User: A lone histidine sits among the arginines and lysines of this site on small ribosomal subunit protein bS20, from the candidate phyla bacteria. What makes a better binder for that surface?

The target is: MPIIKSAIKRAKQNEVRRKQLLPYRTTMKTMIRRIVDLTKAGKQDEAAKHLAETFKAIDTAAKKNIIHPKNAARKKARVARLVANTQ

The starting design, a 64-residue minibinder, is: PESPDEAPFRDWSISQLELSVVNQKANMRDDAELGGDSPADVARDMRILRSYERKLRQLERAAQ

The two are predicted to dock like this:
Amino acid sequence: MPIIKSAIKRAKQNEVRRKQLLPYRTTMKTMIRRIVDLTKAGKQDEAAKHLAETFKAIDTAAKKNIIHPKNAARKKARVARLVANTQ
Amino acid sequence: PESPDEAPFRDWSISQLELSVVNQKANMRDDAELGGDSPADVARDMRILRSYERKLRQLERAAQ
Repeated sequence: MPIIKSAIKRAKQNEVRRKQLLPYRTTMKTMIRRIVDLTKAGKQDEAAKHLAETFKAIDTAAKKNIIHPKNAARKKARVARLVANTQ
Repeated sequence: PESPDEAPFRDWSISQLELSVVNQKANMRDDAELGGDSPADVARDMRILRSYERKLRQLERAAQ
């Protein structure tokens, strides 16, 4: 059953790659959540200090094909907007 | 430029597309949890996901 063996090999390769990429996805997610949490607390000045790191994490995820470039652009625009939005 | 909503999969393998489908679904779930996306943003994400799924089916068929 060559198709089944090919699918088994592919599933193993995907799991290895998924595990290799997981830290980058987790870092992006954590950085974005930090901006969201700080801005919800009204601490936009504190959130702004983390904006550059958050952009880097988003861009790294796009470079590694974890997210689509359009998703990356939207995430950056969202976090920038949250930081700029004050009461 | 070329449609920015199309997946960049000129030389992508079946494995890369399978992983991209999983990652896009996870990203859409995370984005829904955060909130703040417009209906147009959600539709764009869905179009990206469907483009990955369509290309994956094409490659799977060709690999028969």

Reply: The histidine is the target's H68, in a loop with N65, I66 and I67, flanked by positively charged helices. The binder meets them with two helices and adjoining loops. Every structure and outcome here is computed, with no laboratory measurement behind it.

User: Do the binder edits I14D and Y52H together bring stronger binding than the starting design?

Reply: No, binding is predicted to weaken. I14, in the binder's first helix, rests against the target's R10, and aspartate replaces that contact with a salt bridge. Position 52, in the second helix, only grazes the target's H68 either way. An exposed charge pair may not repay lost packing, but either edit could be responsible. The starting design stays.

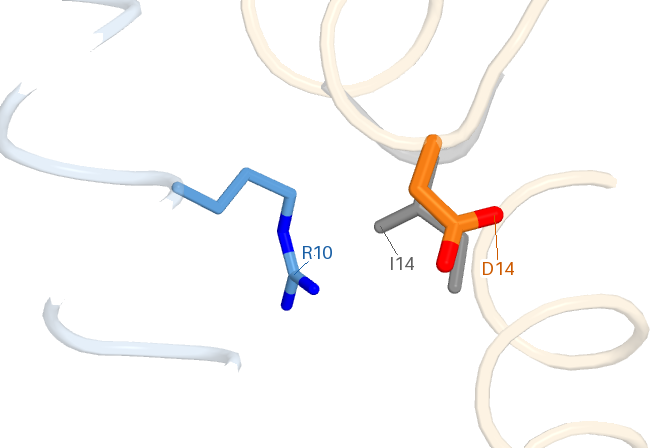
I14D beside the target's R10, with the old side chain gray, the new one orange and target residues blue. These views use one predicted model apiece and draw its polar contacts as dashes; a bond that most other predictions lack is treated as absent in the text.

User: Were the binder to carry E6Y and L34M, how would it fare?

Reply: Likely on par with the starting design. Loop position 6 hardly reaches the target's H68 with either side chain. L34, late in the first helix, lies against the target's V36, and flexible methionine also reaches I32 and R33. The broader contact brings no predicted gain, so neither edit is kept.

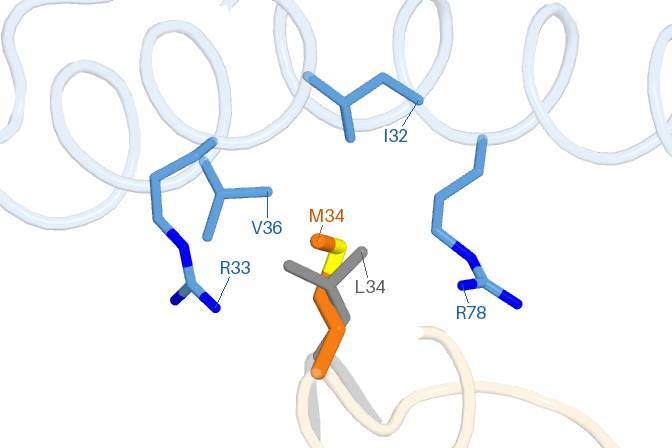
L34M with the target's I32, R33, V36 and R78.

User: Is the D45N variant worth synthesizing for tighter binding?

Reply: Probably not; predicted binding looks unchanged. D45, in the second helix, forms a salt bridge with the target's R74, whereas neutral asparagine merely brushes N71. The binder's D31 loses its bridge to R74 too. That arginine also pairs with the binder's D37, which may explain the tolerance. D45 stays.

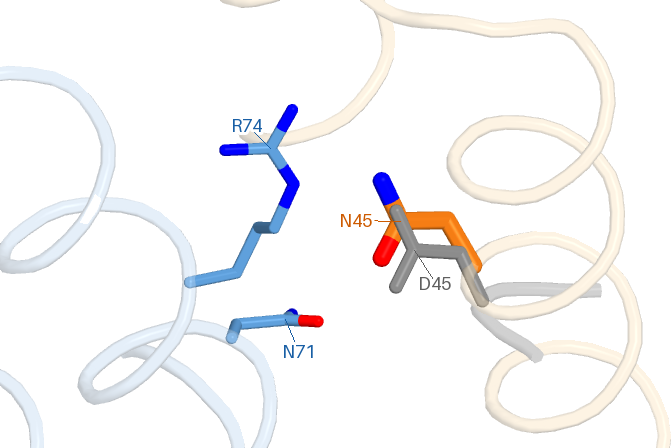
D45N with the target's N71 and R74.

User: Is the variant with P8E and I14R an improvement?

Reply: No, it is predicted to be on par. In the binder's opening loop, glutamate hydrogen-bonds to the target's H68, which proline scarcely touched. Arginine at 14 trades packing on the target's R10 for a nearby like charge. The effects may cancel, or both may be small. Neither edit is kept.

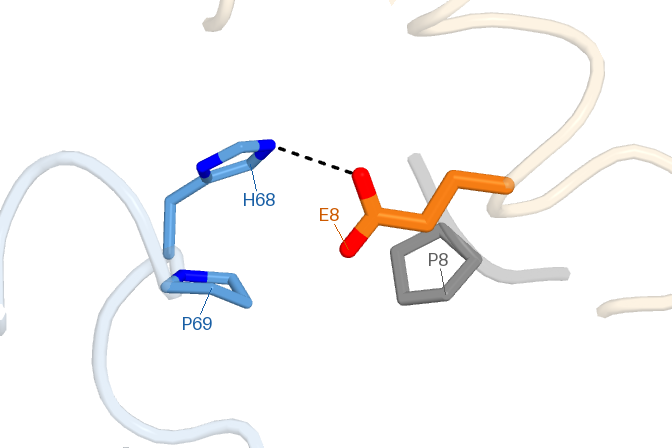
P8E with the target's H68 and P69.

User: Does a variant with L19D and D41E hold the target more tightly?

Reply: Seemingly not; its modelled grip loosens. L19, in the first helix, packs against the target's R17 and R18, and aspartate forms salt bridges with both instead. E41 keeps the contact D41 had with the target's R74 and adds a backbone hydrogen bond. Arginine has a long hydrocarbon stem that may suit leucine better, though this pair cannot isolate that. Both edits are dropped.

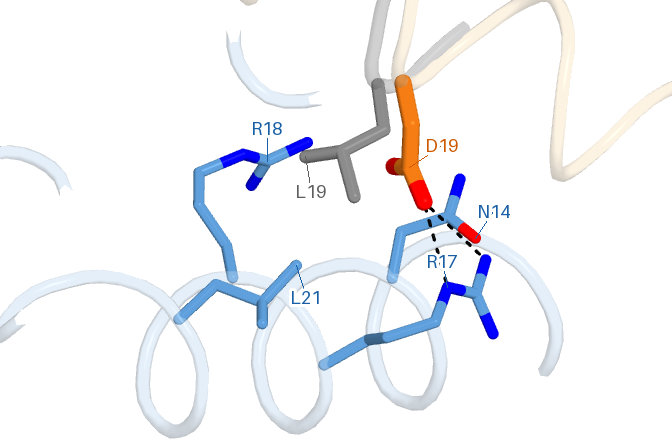
L19D with the target's N14, R17, R18 and L21.

User: Does L34Q bring stronger binding?

Reply: No; predicted binding matches the starting design. Glutamine gives up leucine's contact with the target's V36 and hydrogen-bonds to R78, while the binder's D31 gains a hydrogen bond to the target's N71. Position 34 appears to accept polar and nonpolar side chains alike. Leucine stays.

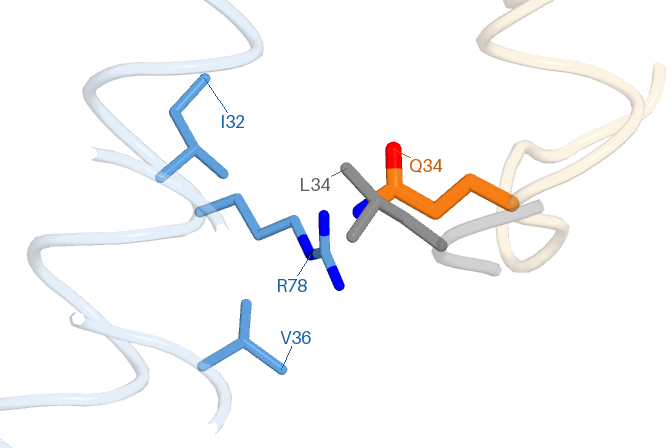
L34Q with the target's I32, V36 and R78.

User: How would the binder fare with N27K?

Reply: Likely far worse. N27, in the first helix, sits against the target's I67 and hydrogen-bonds to K75. With lysine, the prediction finds no reliable bound arrangement, so there are no new contacts to interpret. A long, positive side chain plausibly fits poorly near the target's K75 and R25. The edit is dropped.

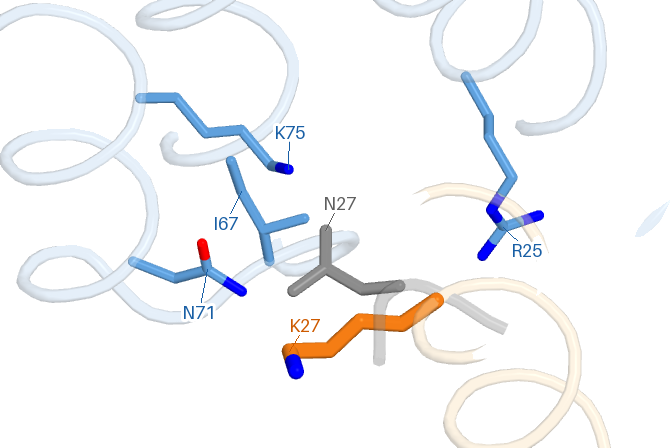
N27K with the target's R25, I67, N71 and K75.

User: Is a variant with S15R and E18K worth making?

Reply: No, it is predicted to bind worse. In the first helix, S15 touches the target's R10, and arginine shifts that contact to N14, with a hydrogen bond. E18 has a salt bridge to the target's R10 and a hydrogen bond to N14, while lysine finds no stable partner. The binder's L19 also loses its packing. Adding positive charge against a positive surface is a likely cause, and neither edit is kept.

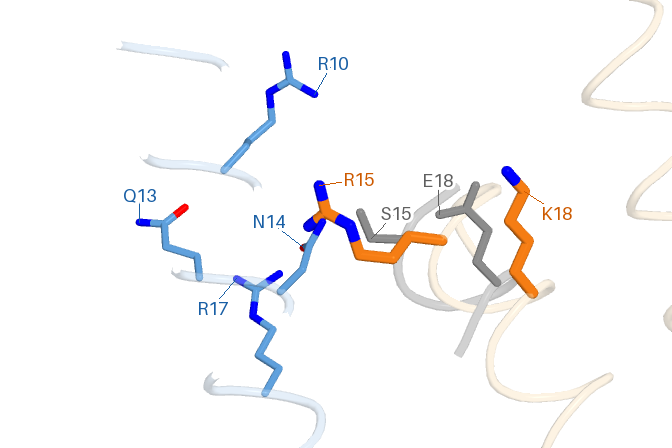
S15R and E18K with the target's R10, Q13, N14 and R17.

User: Do N23F and R44I improve on the starting design?

Reply: Yes, they are a predicted improvement. N23, in the first helix, touches the target's I66, and phenylalanine spreads across R18, L21 and R25 as well. In the second helix, isoleucine removes a positive charge near the target's R74 and only skims K70. The binder's N27 leaves the target's I67 and gains hydrogen bonds to R25 and the I66 backbone. Wider packing, less repulsion or both could help. This becomes the best design so far.

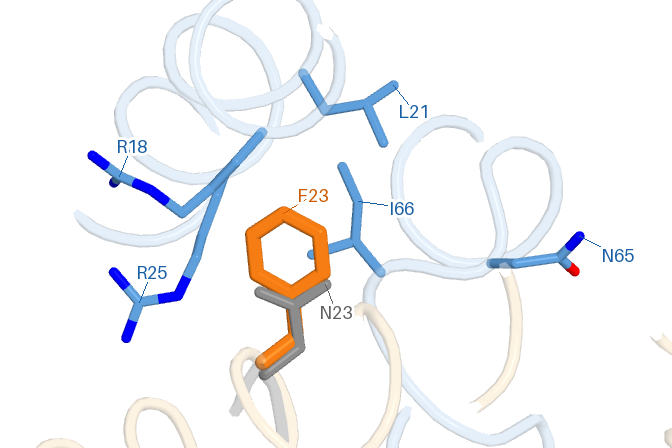
N23F with the target's R18, L21, R25, N65 and I66.

User: Does adding F23N and N27T to that design tighten its hold?

Reply: Seemingly yes, by prediction. The restored asparagine gives up the ring's broad packing but still touches the target's I66, with hydrogen bonds involving backbone atoms to R25 and N65. Threonine keeps the hydrogen bonds from position 27 to the target's R25 and I66 backbone, and packs against I67. Its hydroxyl and methyl groups may suit this mixed surface, though the edits share the result. The best design so far now differs from the start by N27T and R44I.

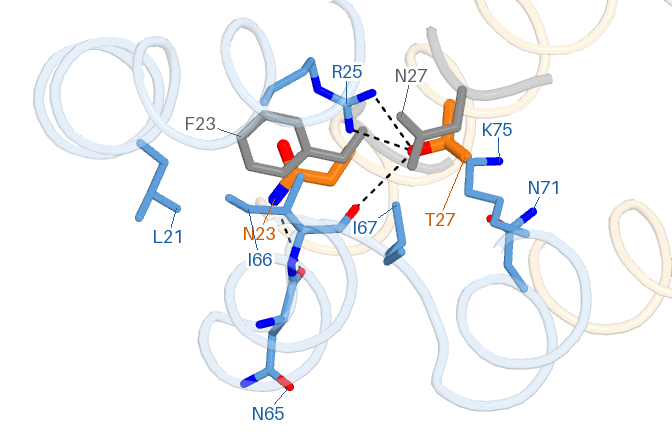
F23N and N27T with the target's L21, R25, N65, I66, I67, N71 and K75.

User: Does S15A bring stronger binding than the best design so far?

Reply: No; computed binding is about the same. Alanine rests against the target's R10 just as serine does, so the hydroxyl seems dispensable. The edit is not carried forward.

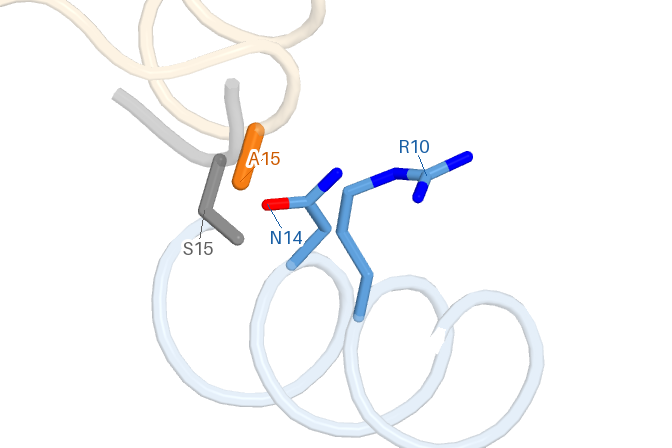
S15A with the target's R10 and N14.

User: Were the binder to carry D30E and D45A, how would it fare?

Reply: Likely far worse than the best design so far. Glutamate, in the first helix, retains D30's salt bridges to the target's R25 and K29. Alanine at 45 loses the bridge to the target's R74, and the binder's N23 and T27 lose contacts with the target's N65 and I66. Since D45N was tolerated earlier, that bridge alone is a poor explanation. The longer glutamate might shift the helix, but the contacts leave the cause open. Both edits are dropped.

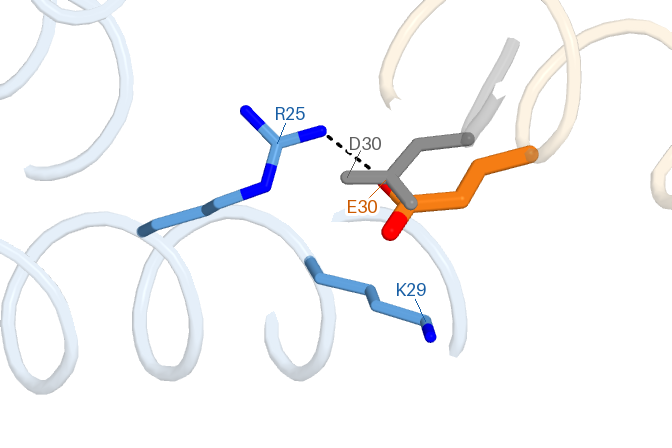
D30E with the target's R25 and K29.

User: Is a variant with L19E and N23L worth synthesizing?

Reply: No, it probably binds far worse. Glutamate at 19 keeps contact with the target's R17 but loses R18. Leucine at 23 still touches the target's I66 but lacks asparagine's hydrogen bonds, and the binder's T27 loses its own to the target's R25 and I66. The damage may come from either edit or both, and neither is kept.

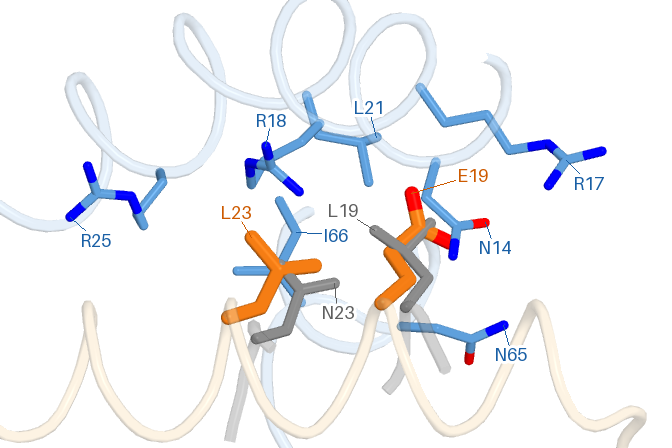
L19E and N23L with the target's N14, R17, R18, L21, R25, N65 and I66.

User: Are D30H and D37Y an improvement?

Reply: No, they are a predicted step backward. Histidine still lies against the target's K29 but forfeits the salt bridges to R25 and K29. In the loop between the binder's helices, tyrosine only grazes the target's R74, which D37 paired with. Removing two acids from such a basic surface plausibly costs attraction. Both aspartates stay.

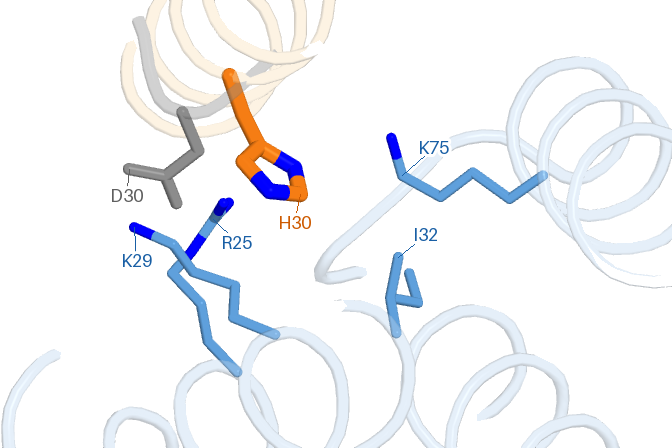
D30H with the target's R25, K29, I32 and K75.

User: Does a variant with N23L and D37P hold on more tightly?

Reply: Seemingly not; its predicted grip loosens. L23 again keeps only the packing on the target's I66, and the binder's T27 again loses both hydrogen bonds. Proline at 37 gives up the bridge to the target's R74 and makes no lasting contact. Leucine at 23 may unsettle T27, but it never appears alone. Both edits are dropped.

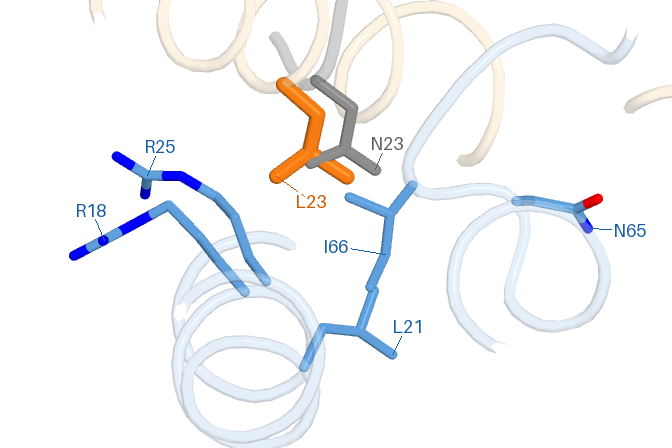
N23L with the target's R18, L21, R25, N65 and I66.

User: Do V22A and Q24H bring stronger binding?

Reply: No, modelled binding weakens. Both lie in the first helix. Alanine loses valine's faint contact with the target's R18, and position 24 goes from brushing the target's H68 to brushing I66 and N71. Those changes explain little, but the binder's N23 and T27 both lose hydrogen bonds to the target's R25, suggesting an indirect effect. Neither edit is kept.

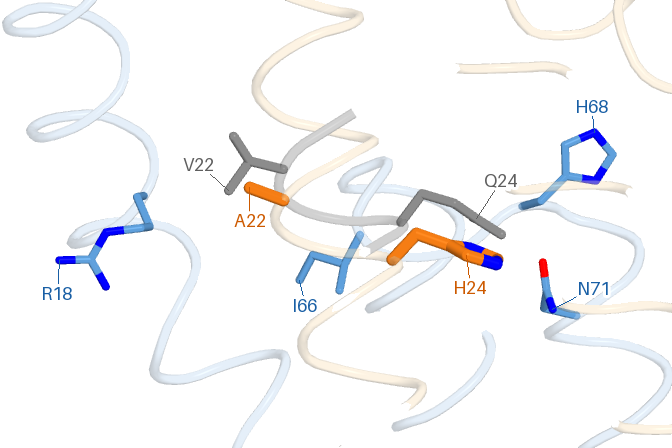
V22A and Q24H with the target's R18, I66, H68 and N71.

User: How would the binder fare with W12F?

Reply: Likely better than the best design so far. In that design, loop residue W12 hardly meets the target's N65, whereas phenylalanine packs against it. The binder's D5 and P8 gain contacts with the target's H68 and P69, although N23 and T27 lose hydrogen bonds to the target's loop backbone. The smaller ring may seat the binder's loop better, but similar D5 and P8 contacts also appear in weaker variants. The edit is kept.

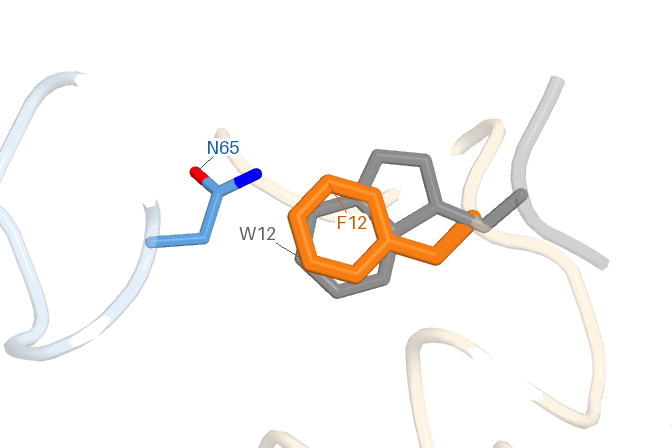
W12F with the target's N65.

User: Which design comes out best overall?

Reply: The one carrying W12F, N27T and R44I. It is predicted to bind far better than the start, with a confidently modelled interface.

Its sequence is: PESPDEAPFRDFSISQLELSVVNQKATMRDDAELGGDSPADVAIDMRILRSYERKLRQLERAAQ

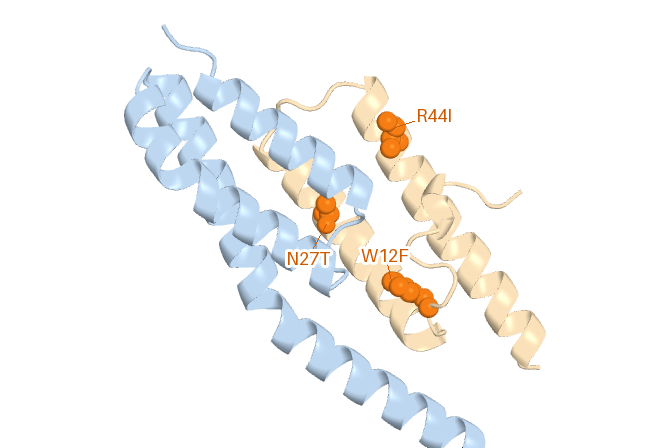
The final complex, with the target pale blue, the binder pale orange and side chains that differ from the start shown as orange spheres.

User: What does this target want from a binder?

Reply: The predictions favor acidic side chains facing its basic helices: binder E18 at the target's R10, D30 at R25 and K29, and D31 and D37 around R74. They also favor leucine at 19 against the target's R17 and R18, and a neutral residue at 44. Support for these comes from paired edits or contacts alone.

Along the target's loop, they favor phenylalanine at binder position 12 against N65, the only gain from a single edit, and asparagine at 23 with threonine at 27 against I66, I67 and nearby R25. Binder positions 15, 34 and 45 tolerate conservative changes, and 34 accepts glutamine too.

The clearest thing to avoid is lysine at 27. The predictions also disfavor variants that put leucine at 23, reverse the charge at 18, alter D30 or D37, or replace the nonpolar residues at 14 or 19 with acids. Even on this positive surface, an extra salt bridge does not ensure better predicted binding.